The target is the endoribonuclease YoeB from Actinomycetota. Its binding site spans several strands and the neighboring loops and helical residues, mixing nonpolar patches with charges of both signs.

Target sequence: MRLDYADRELERKCTDERYMQRKLGAQVAKALKLRITELRYATEMADLLAGTGRWEELSGDLSGKWSARLTANWRLVVRPGEGEAHAVIVVEIVDYHRR

Starting nanobody sequence: EVQLVESGGGLVQPGGSLRLSCAASGFTFSNHMMYWVRQAPGKGLEWVSEISLDGSSTKYADSVEGRFTISRDNAKNTLYLQMNSLRPEDTAVYYCAKLEFLRSSGGKAKYSRGQGTLVTVSS

A model of the two together, with the target as the first chain:
Amino acid sequence: MRLDYADRELERKCTDERYMQRKLGAQVAKALKLRITELRYATEMADLLAGTGRWEELSGDLSGKWSARLTANWRLVVRPGEGEAHAVIVVEIVDYHRR
Amino acid sequence: EVQLVESGGGLVQPGGSLRLSCAASGFTFSNHMMYWVRQAPGKGLEWVSEISLDGSSTKYADSVEGRFTISRDNAKNTLYLQMNSLRPEDTAVYYCAKLEFLRSSGGKAKYSRGQGTLVTVSS
């Protein structure tokens, strides 16, 4: 699928390796690159379920979003593109650590 | 601790306007997509709108598009919802939210949200 990004900060985090590593660290950056490769090769969202990225469709009031594991405490959140441009949109890279 | 505090709700006539605010603390606000969600009496939680990290991309539920405007001020850690042309079916408790993945729920995603602000649209 073709990748689009919800804003410019996300685009930089996903496409500029120095920026990605500086903002996310080496471990999260390595996982992010793997998840991006999976998105590029998939023809539809369901293809992601066959991979090792722990992709899942978010349920309930989160409908239309999918998440993948980057590390134990980090997630990549995407949504399918709409219309004739069959894209996946990166919407969030989430740190959910609690103090 | 993550805190989201909604304000600006009240009673308004059909066709009226309200502006909701949400004060955020306990996390890096500018690193999170922010959401407005609502719950009408006797119904489940409904996604209303979302805004990207820097505010450059917004999306709306079909029922509110063209009437509601989401915005954010990252310098003030504040999220806004401008609601125009209000209708009785917009009556709900409105919540400011972000995504959270909690270890206590097996890492499942949920909205982390405030206590909400009540909007009542009635004659």

Residues are numbered sequentially along each chain, not by an antibody scheme. The binder's CDR1 meets target K65, V91 and E92, its CDR2 reaches from target D7 to R79, and its CDR3 covers the surface around target L62 and V77. All structures and effects on binding here are computed predictions, not measurements. Each variant is made from, and compared with, the best design so far, called the working design.

The first substitution is L53H in CDR2, where the leucine rests against target L10 and forms a backbone hydrogen bond to target D7. The variant is predicted to perform far worse than the working design. No reliable binding pose emerges, but a plausible explanation is that the polar imidazole ring makes a poor partner for the aliphatic L10.

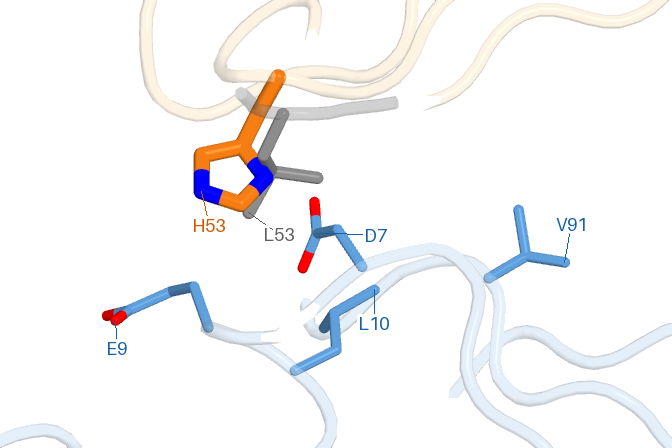
The L53H substitution, with the old side chain in gray, the new one in orange, and target D7, E9, L10 and V91 in blue. Throughout, dashed lines are the polar contacts of just the one model drawn; the text goes by what most predictions agree on, which may be fewer bonds.

Y111R replaces a CDR3 tyrosine that lies against target D61 and L62 and hydrogen bonds to the D61 backbone. This variant is expected to bind more weakly, and its placement is uncertain. Although arginine could in principle pair with the aspartate, the site seems to prefer a ring for packing and a hydroxyl that reaches the backbone.

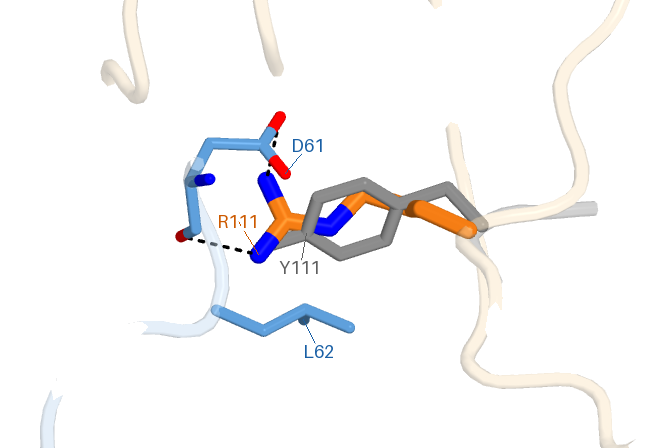
Y111R beside target D61 and L62.

A109G removes the methyl group from a CDR3 alanine that contacts target L58. With this substitution, engagement is predicted to be impaired. The glycine only grazes target L58 and L62, suggesting that even a small nonpolar contact is useful here. Added loop flexibility may also carry a cost.

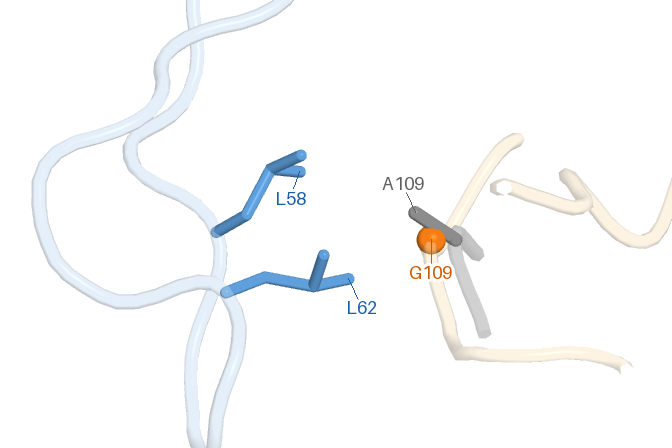
A109G beside target L58 and L62.

S52N and F101V are made together. Binder S52 touches target A6 and D7, while F101 in CDR3 sits among target S67, R75, V77, V94 and Y96. The result is a large loss of predicted affinity, with no dependable pose. Valine may be too short to fill the ring's place, or asparagine may crowd the target loop; the pair cannot separate these effects.

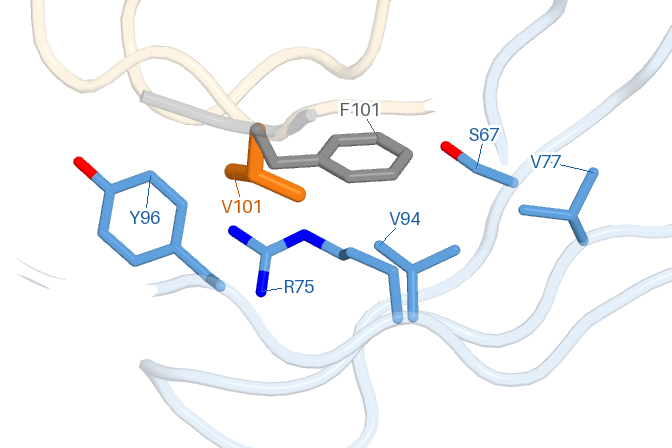
F101V among target S67, R75, V77, V94 and Y96.

F101Y alone adds a hydroxyl to that same ring, which lies against target R75, V77 and their neighbors. In the prediction, the variant performs far worse than the working design. It cannot be placed with confidence. Since the ring is retained, aromatic character appears insufficient: the hydroxyl may lack room or a hydrogen-bonding partner.

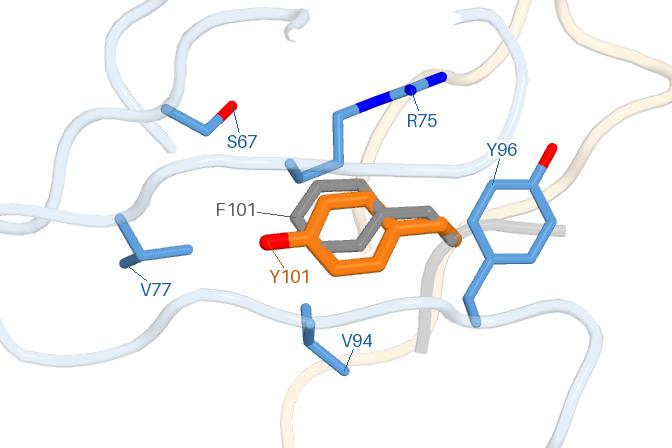
F101Y among target S67, R75, V77, V94 and Y96.

L99Y and E100Q alter adjacent CDR3 residues. The leucine contacts target L62 and V77, whereas the glutamate has no lasting contact with the target. The variant is expected to bind less well, and its pose is unresolved. A larger, more polar tyrosine may fit the nonpolar patch poorly, though the lost charge at position 100 could also matter.

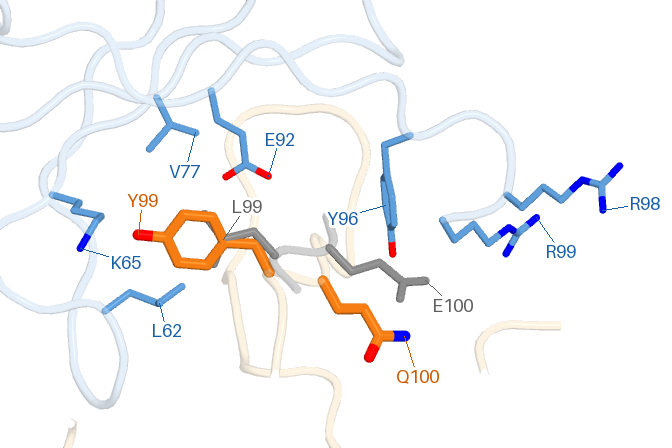
L99Y and E100Q with target residues including L62, K65, V77 and Y96.

M33E changes a CDR1 methionine that lies against target V91 and E92 and makes a backbone hydrogen bond to E92. If the binder takes on this substitution, its engagement is predicted to be enhanced. The glutamate keeps those contacts and adds a salt bridge to target K65, which probably outweighs both the nearness of the acidic E92 and a lost contact between binder F101 and target V94. M33E joins the working design.

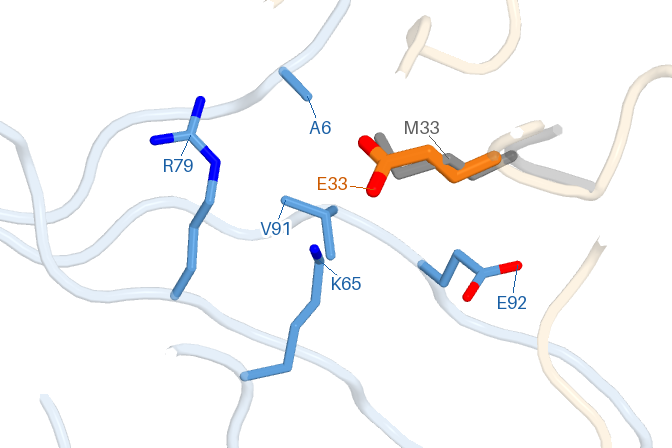
M33E with target K65, R79, V91 and E92.

S52G and K59W both fall in CDR2. In the working design, S52 touches target A6, and K59 lies against target R79 despite their shared positive charge. Predicted affinity drops sharply. The tryptophan contacts target R79 and E82, while the glycine has no persistent partner. Elsewhere, binder S57 gains a hydrogen bond to the target A6 backbone and binder L99 reaches target L58, but binder E33 comes close to the negative charge of target E92. That repulsion, a looser CDR2 or the loss of the lysine could each contribute.

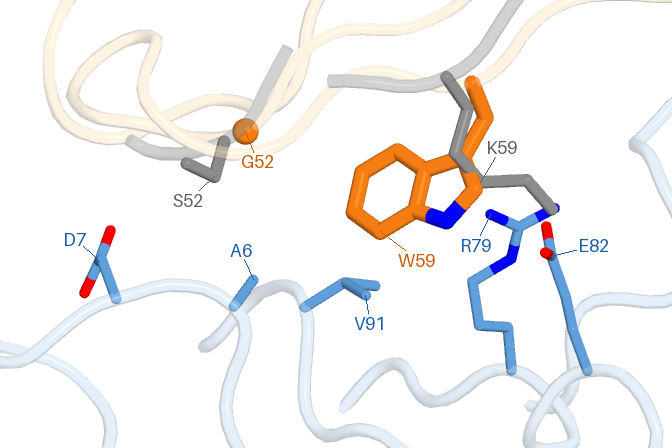
S52G and K59W with target A6, D7, R79, E82 and V91.

F101T puts a small polar residue in place of the phenylalanine, which now contacts target L58, S67, R75, V77 and Y96. The variant's computed performance falls far below that of the working design. No trustworthy pose is found, but threonine presumably cannot span the surface that the phenyl ring covers.

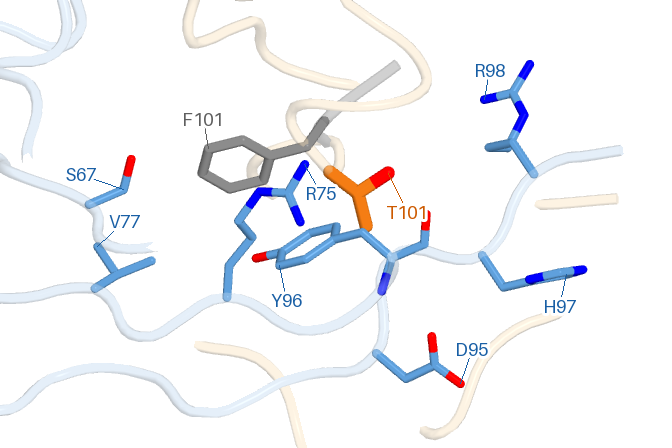
F101T laid onto the earlier design's pose, with target residues including S67, R75, V77 and Y96.

D54Q and S56G change the CDR2 turn. Binder D54 touches the similarly charged target D7 and makes a backbone hydrogen bond to it, while S56 hydrogen bonds to the backbone of target A6. The variant is expected to bind better. Glutamine preserves the D7 contacts without the charge, and glycine only brushes A6 and D7. Relief of repulsion is a likely reason, although glycine may also ease the turn. Both substitutions are carried forward.

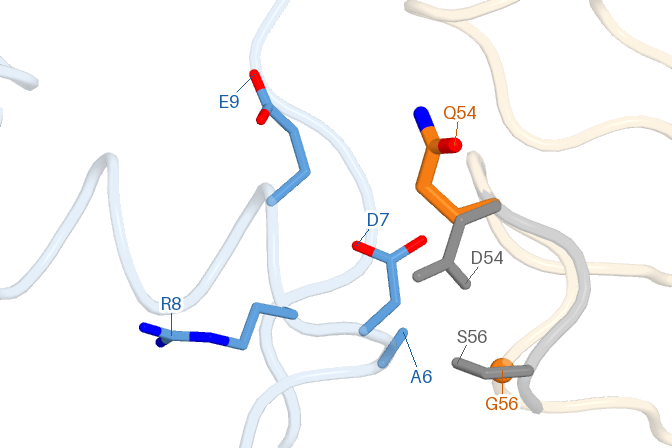
D54Q and S56G beside target A6, D7, R8 and E9.

K59G is combined with F101W. The lysine now forms a salt bridge with target E82 as well as touching R79, and the phenylalanine occupies its patch between target L58 and Y96. With these substitutions, engagement is predicted to be severely impaired. Glycine loses the lysine's contacts, and tryptophan keeps target R75, V77 and Y96 but gives up L58 and S67. Either loss could be responsible, and the bigger ring evidently does not guarantee broader packing.

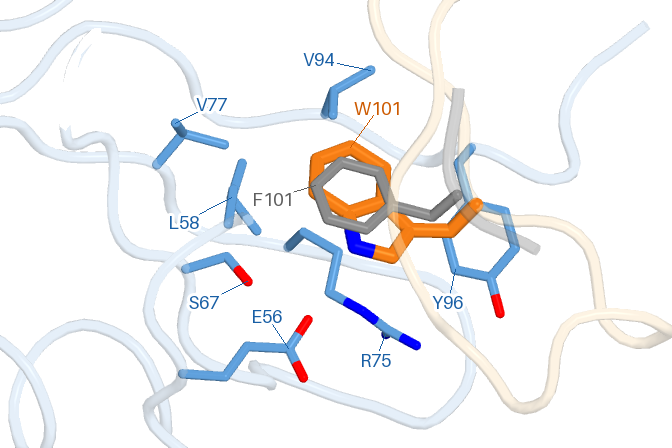
F101W with target residues including L58, S67, R75, V77 and Y96.

S52D and F101D introduce aspartates where the serine touches target A6 and the phenylalanine meets the patch around target R75 and V77. The outcome is a large predicted loss of affinity, and the complex has no reliable geometry. Binder D52 could be repelled by target D7, while binder D101 would put a charge where a nonpolar ring had been.

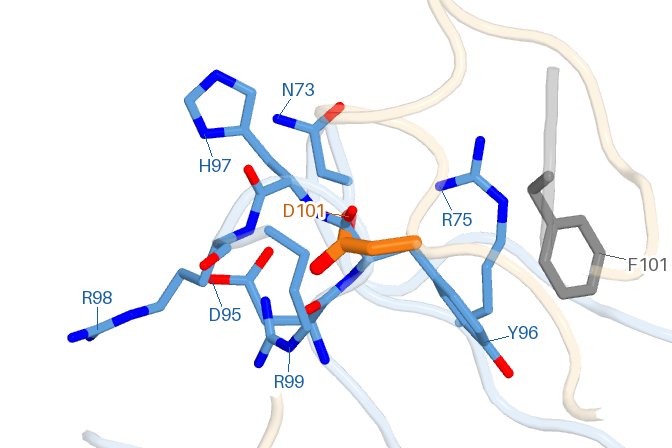
F101D laid onto the earlier design's pose, near target N73, R75, Y96 and H97.

Q54S shortens the glutamine that rests on target D7 and forms a backbone hydrogen bond with it. The variant is predicted to perform on par with the working design. Serine keeps the backbone bond and adds a hydrogen bond to D7, while binder L53 loses its backbone bond to that residue. These changes may offset each other, and either neutral polar side chain seems acceptable. The working design keeps Q54.

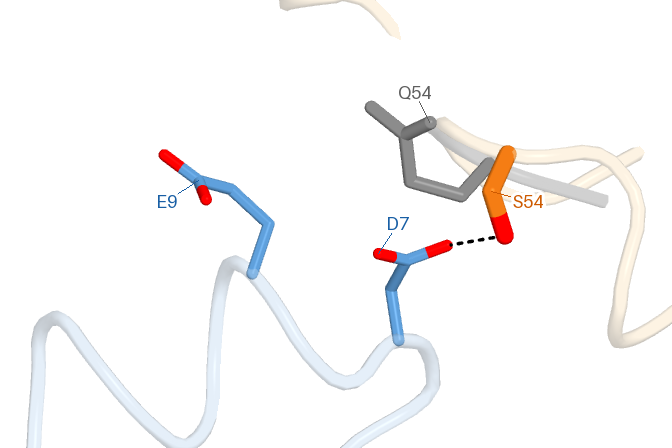
Q54S beside target D7 and E9.

L53P replaces the leucine that contacts target L10 and bonds through its backbone to target D7. The variant is expected to bind more tightly. Proline has no amide hydrogen and gives up that bond, but it still lies against L10. Unlike histidine, it keeps the contact nonpolar, and its ring may hold the turn in a favorable shape. L53P enters the working design.

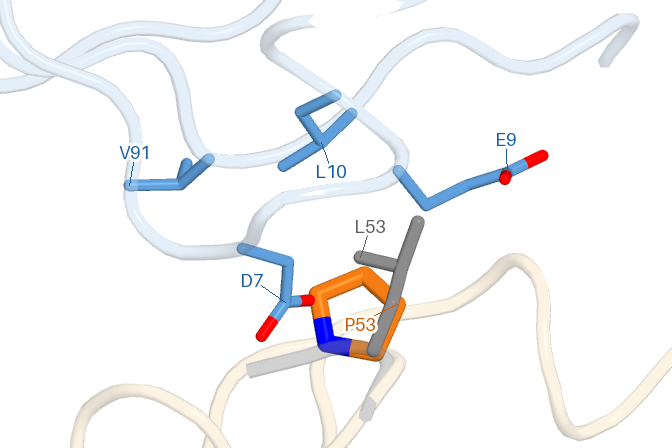
L53P with target D7, E9, L10 and V91.

N31L in CDR1 is paired with F101P in CDR3. The asparagine makes only glancing contact with target K13, E92 and V94, while the phenylalanine lies against target L58, S67, R75, V77 and Y96. If the binder takes on both, its engagement is predicted to be greatly impaired. The pose is uncertain. Proline probably covers less of the patch than the phenyl ring and may distort CDR3, but a contribution from N31L cannot be excluded.

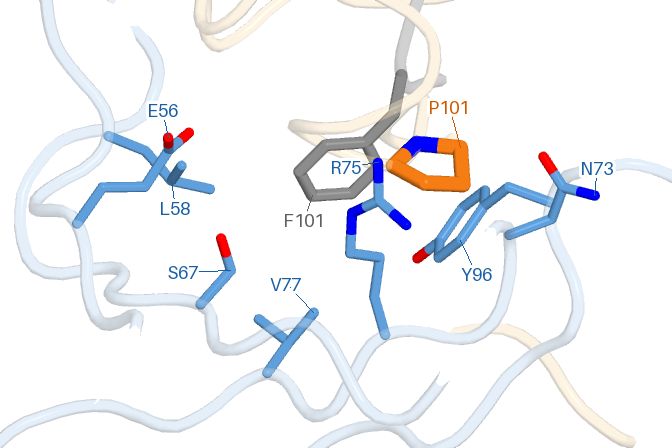
F101P laid onto the earlier design's pose, with target residues including L58, S67, R75, V77 and Y96.

Q54D and G56S restore the starting residues at these positions, now alongside P53. Binder Q54 and G56 each make a backbone hydrogen bond to target D7 at this stage, and Q54 also rests against it. Predicted affinity falls steeply. The aspartate retains the contacts but again sets a negative charge beside D7, the serine bonds to the target A6 backbone instead, and binder S52 loses a hydrogen bond to D7. Repulsion and a disturbed bonding network are both plausible causes.

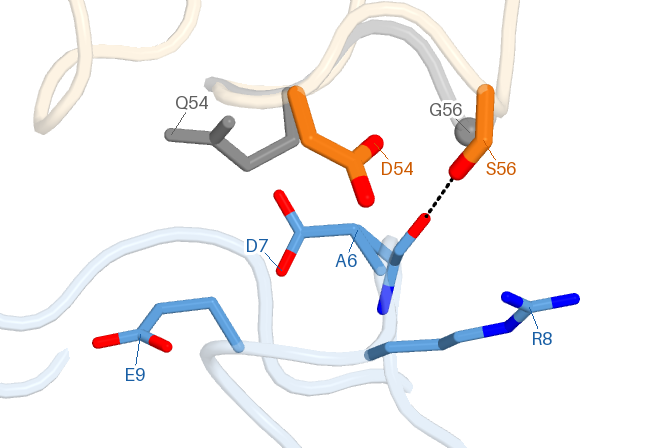
Q54D and G56S beside target A6, D7, R8 and E9.

E50Y and G56F bring aromatic rings into CDR2. The glutamate forms salt bridges with target K65 and R79, and the glycine bonds through its backbone to target D7. The variant is predicted to perform far worse than the working design, and no convincing arrangement of the complex emerges. Tyrosine cannot replace the salt bridges, and phenylalanine may be too bulky for the turn; either could account for the result.

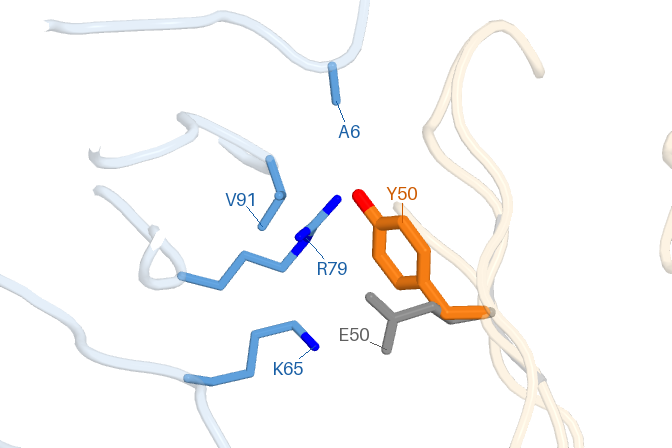
E50Y laid onto the earlier design's pose, with target A6, K65, R79 and V91.

S105G removes the side chain of a CDR3 serine that has no consistent contact with the target. The variant is expected to bind about equally well. Glycine likewise finds no lasting partner, and although binder G107 gains a backbone hydrogen bond to target E56, this brings no clear predicted benefit. The working design keeps S105.

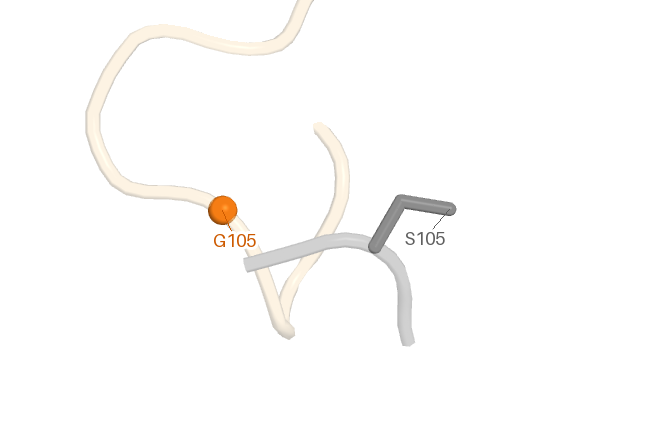
S105G, with the old binder laid onto the new pose and no target residue near enough to be drawn.

The best design overall carries M33E, L53P, D54Q and S56G. It is predicted to bind far better than the starting nanobody, and its interface is modelled with confidence.

Final sequence: EVQLVESGGGLVQPGGSLRLSCAASGFTFSNHEMYWVRQAPGKGLEWVSEISPQGGSTKYADSVEGRFTISRDNAKNTLYLQMNSLRPEDTAVYYCAKLEFLRSSGGKAKYSRGQGTLVTVSS

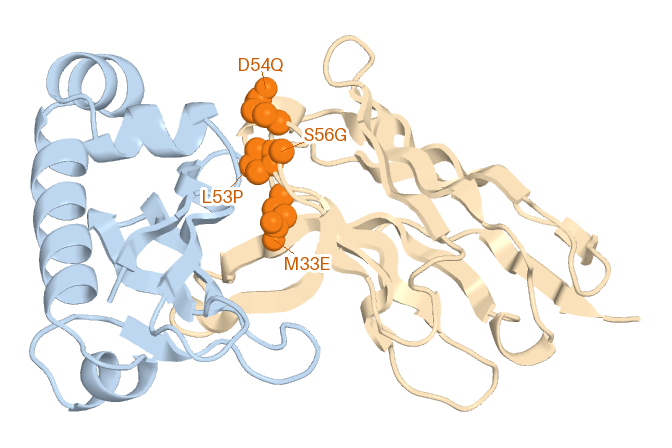
The whole final complex, with the target in pale blue, the binder in pale orange, and the side chains that differ from the start as orange spheres.

The predictions favor a binder that answers the target's basic patch with acidic side chains. Binder E33 pairs with target K65, and binder E50 with target K65 and R79. Nearby, binder Y35 rests against target K65, and binder K59 forms a salt bridge with target E82. Both E50 and K59 look worth keeping, though each is replaced only alongside another substitution.

Around target D7 and L10, the predictions favor an uncharged CDR2 turn: serine at binder position 52, a nonpolar proline at 53, glutamine or serine at 54, and glycine at 56. Histidine at 53 and the combination of aspartate at 54 with serine at 56 are best avoided.

In CDR3, they favor closely fitted, largely nonpolar contacts: binder L99 against target L62 and V77, binder A109 against target L58, and binder Y111 over target D61 and L62, with its hydrogen bond to the D61 backbone. Binder F101 spans the surface from target L58 to Y96, and every variant that replaces it is predicted to bind far worse, although only tyrosine and threonine are tested alone. That position appears to need a plain phenyl ring, with neither a smaller side chain nor an added polar group.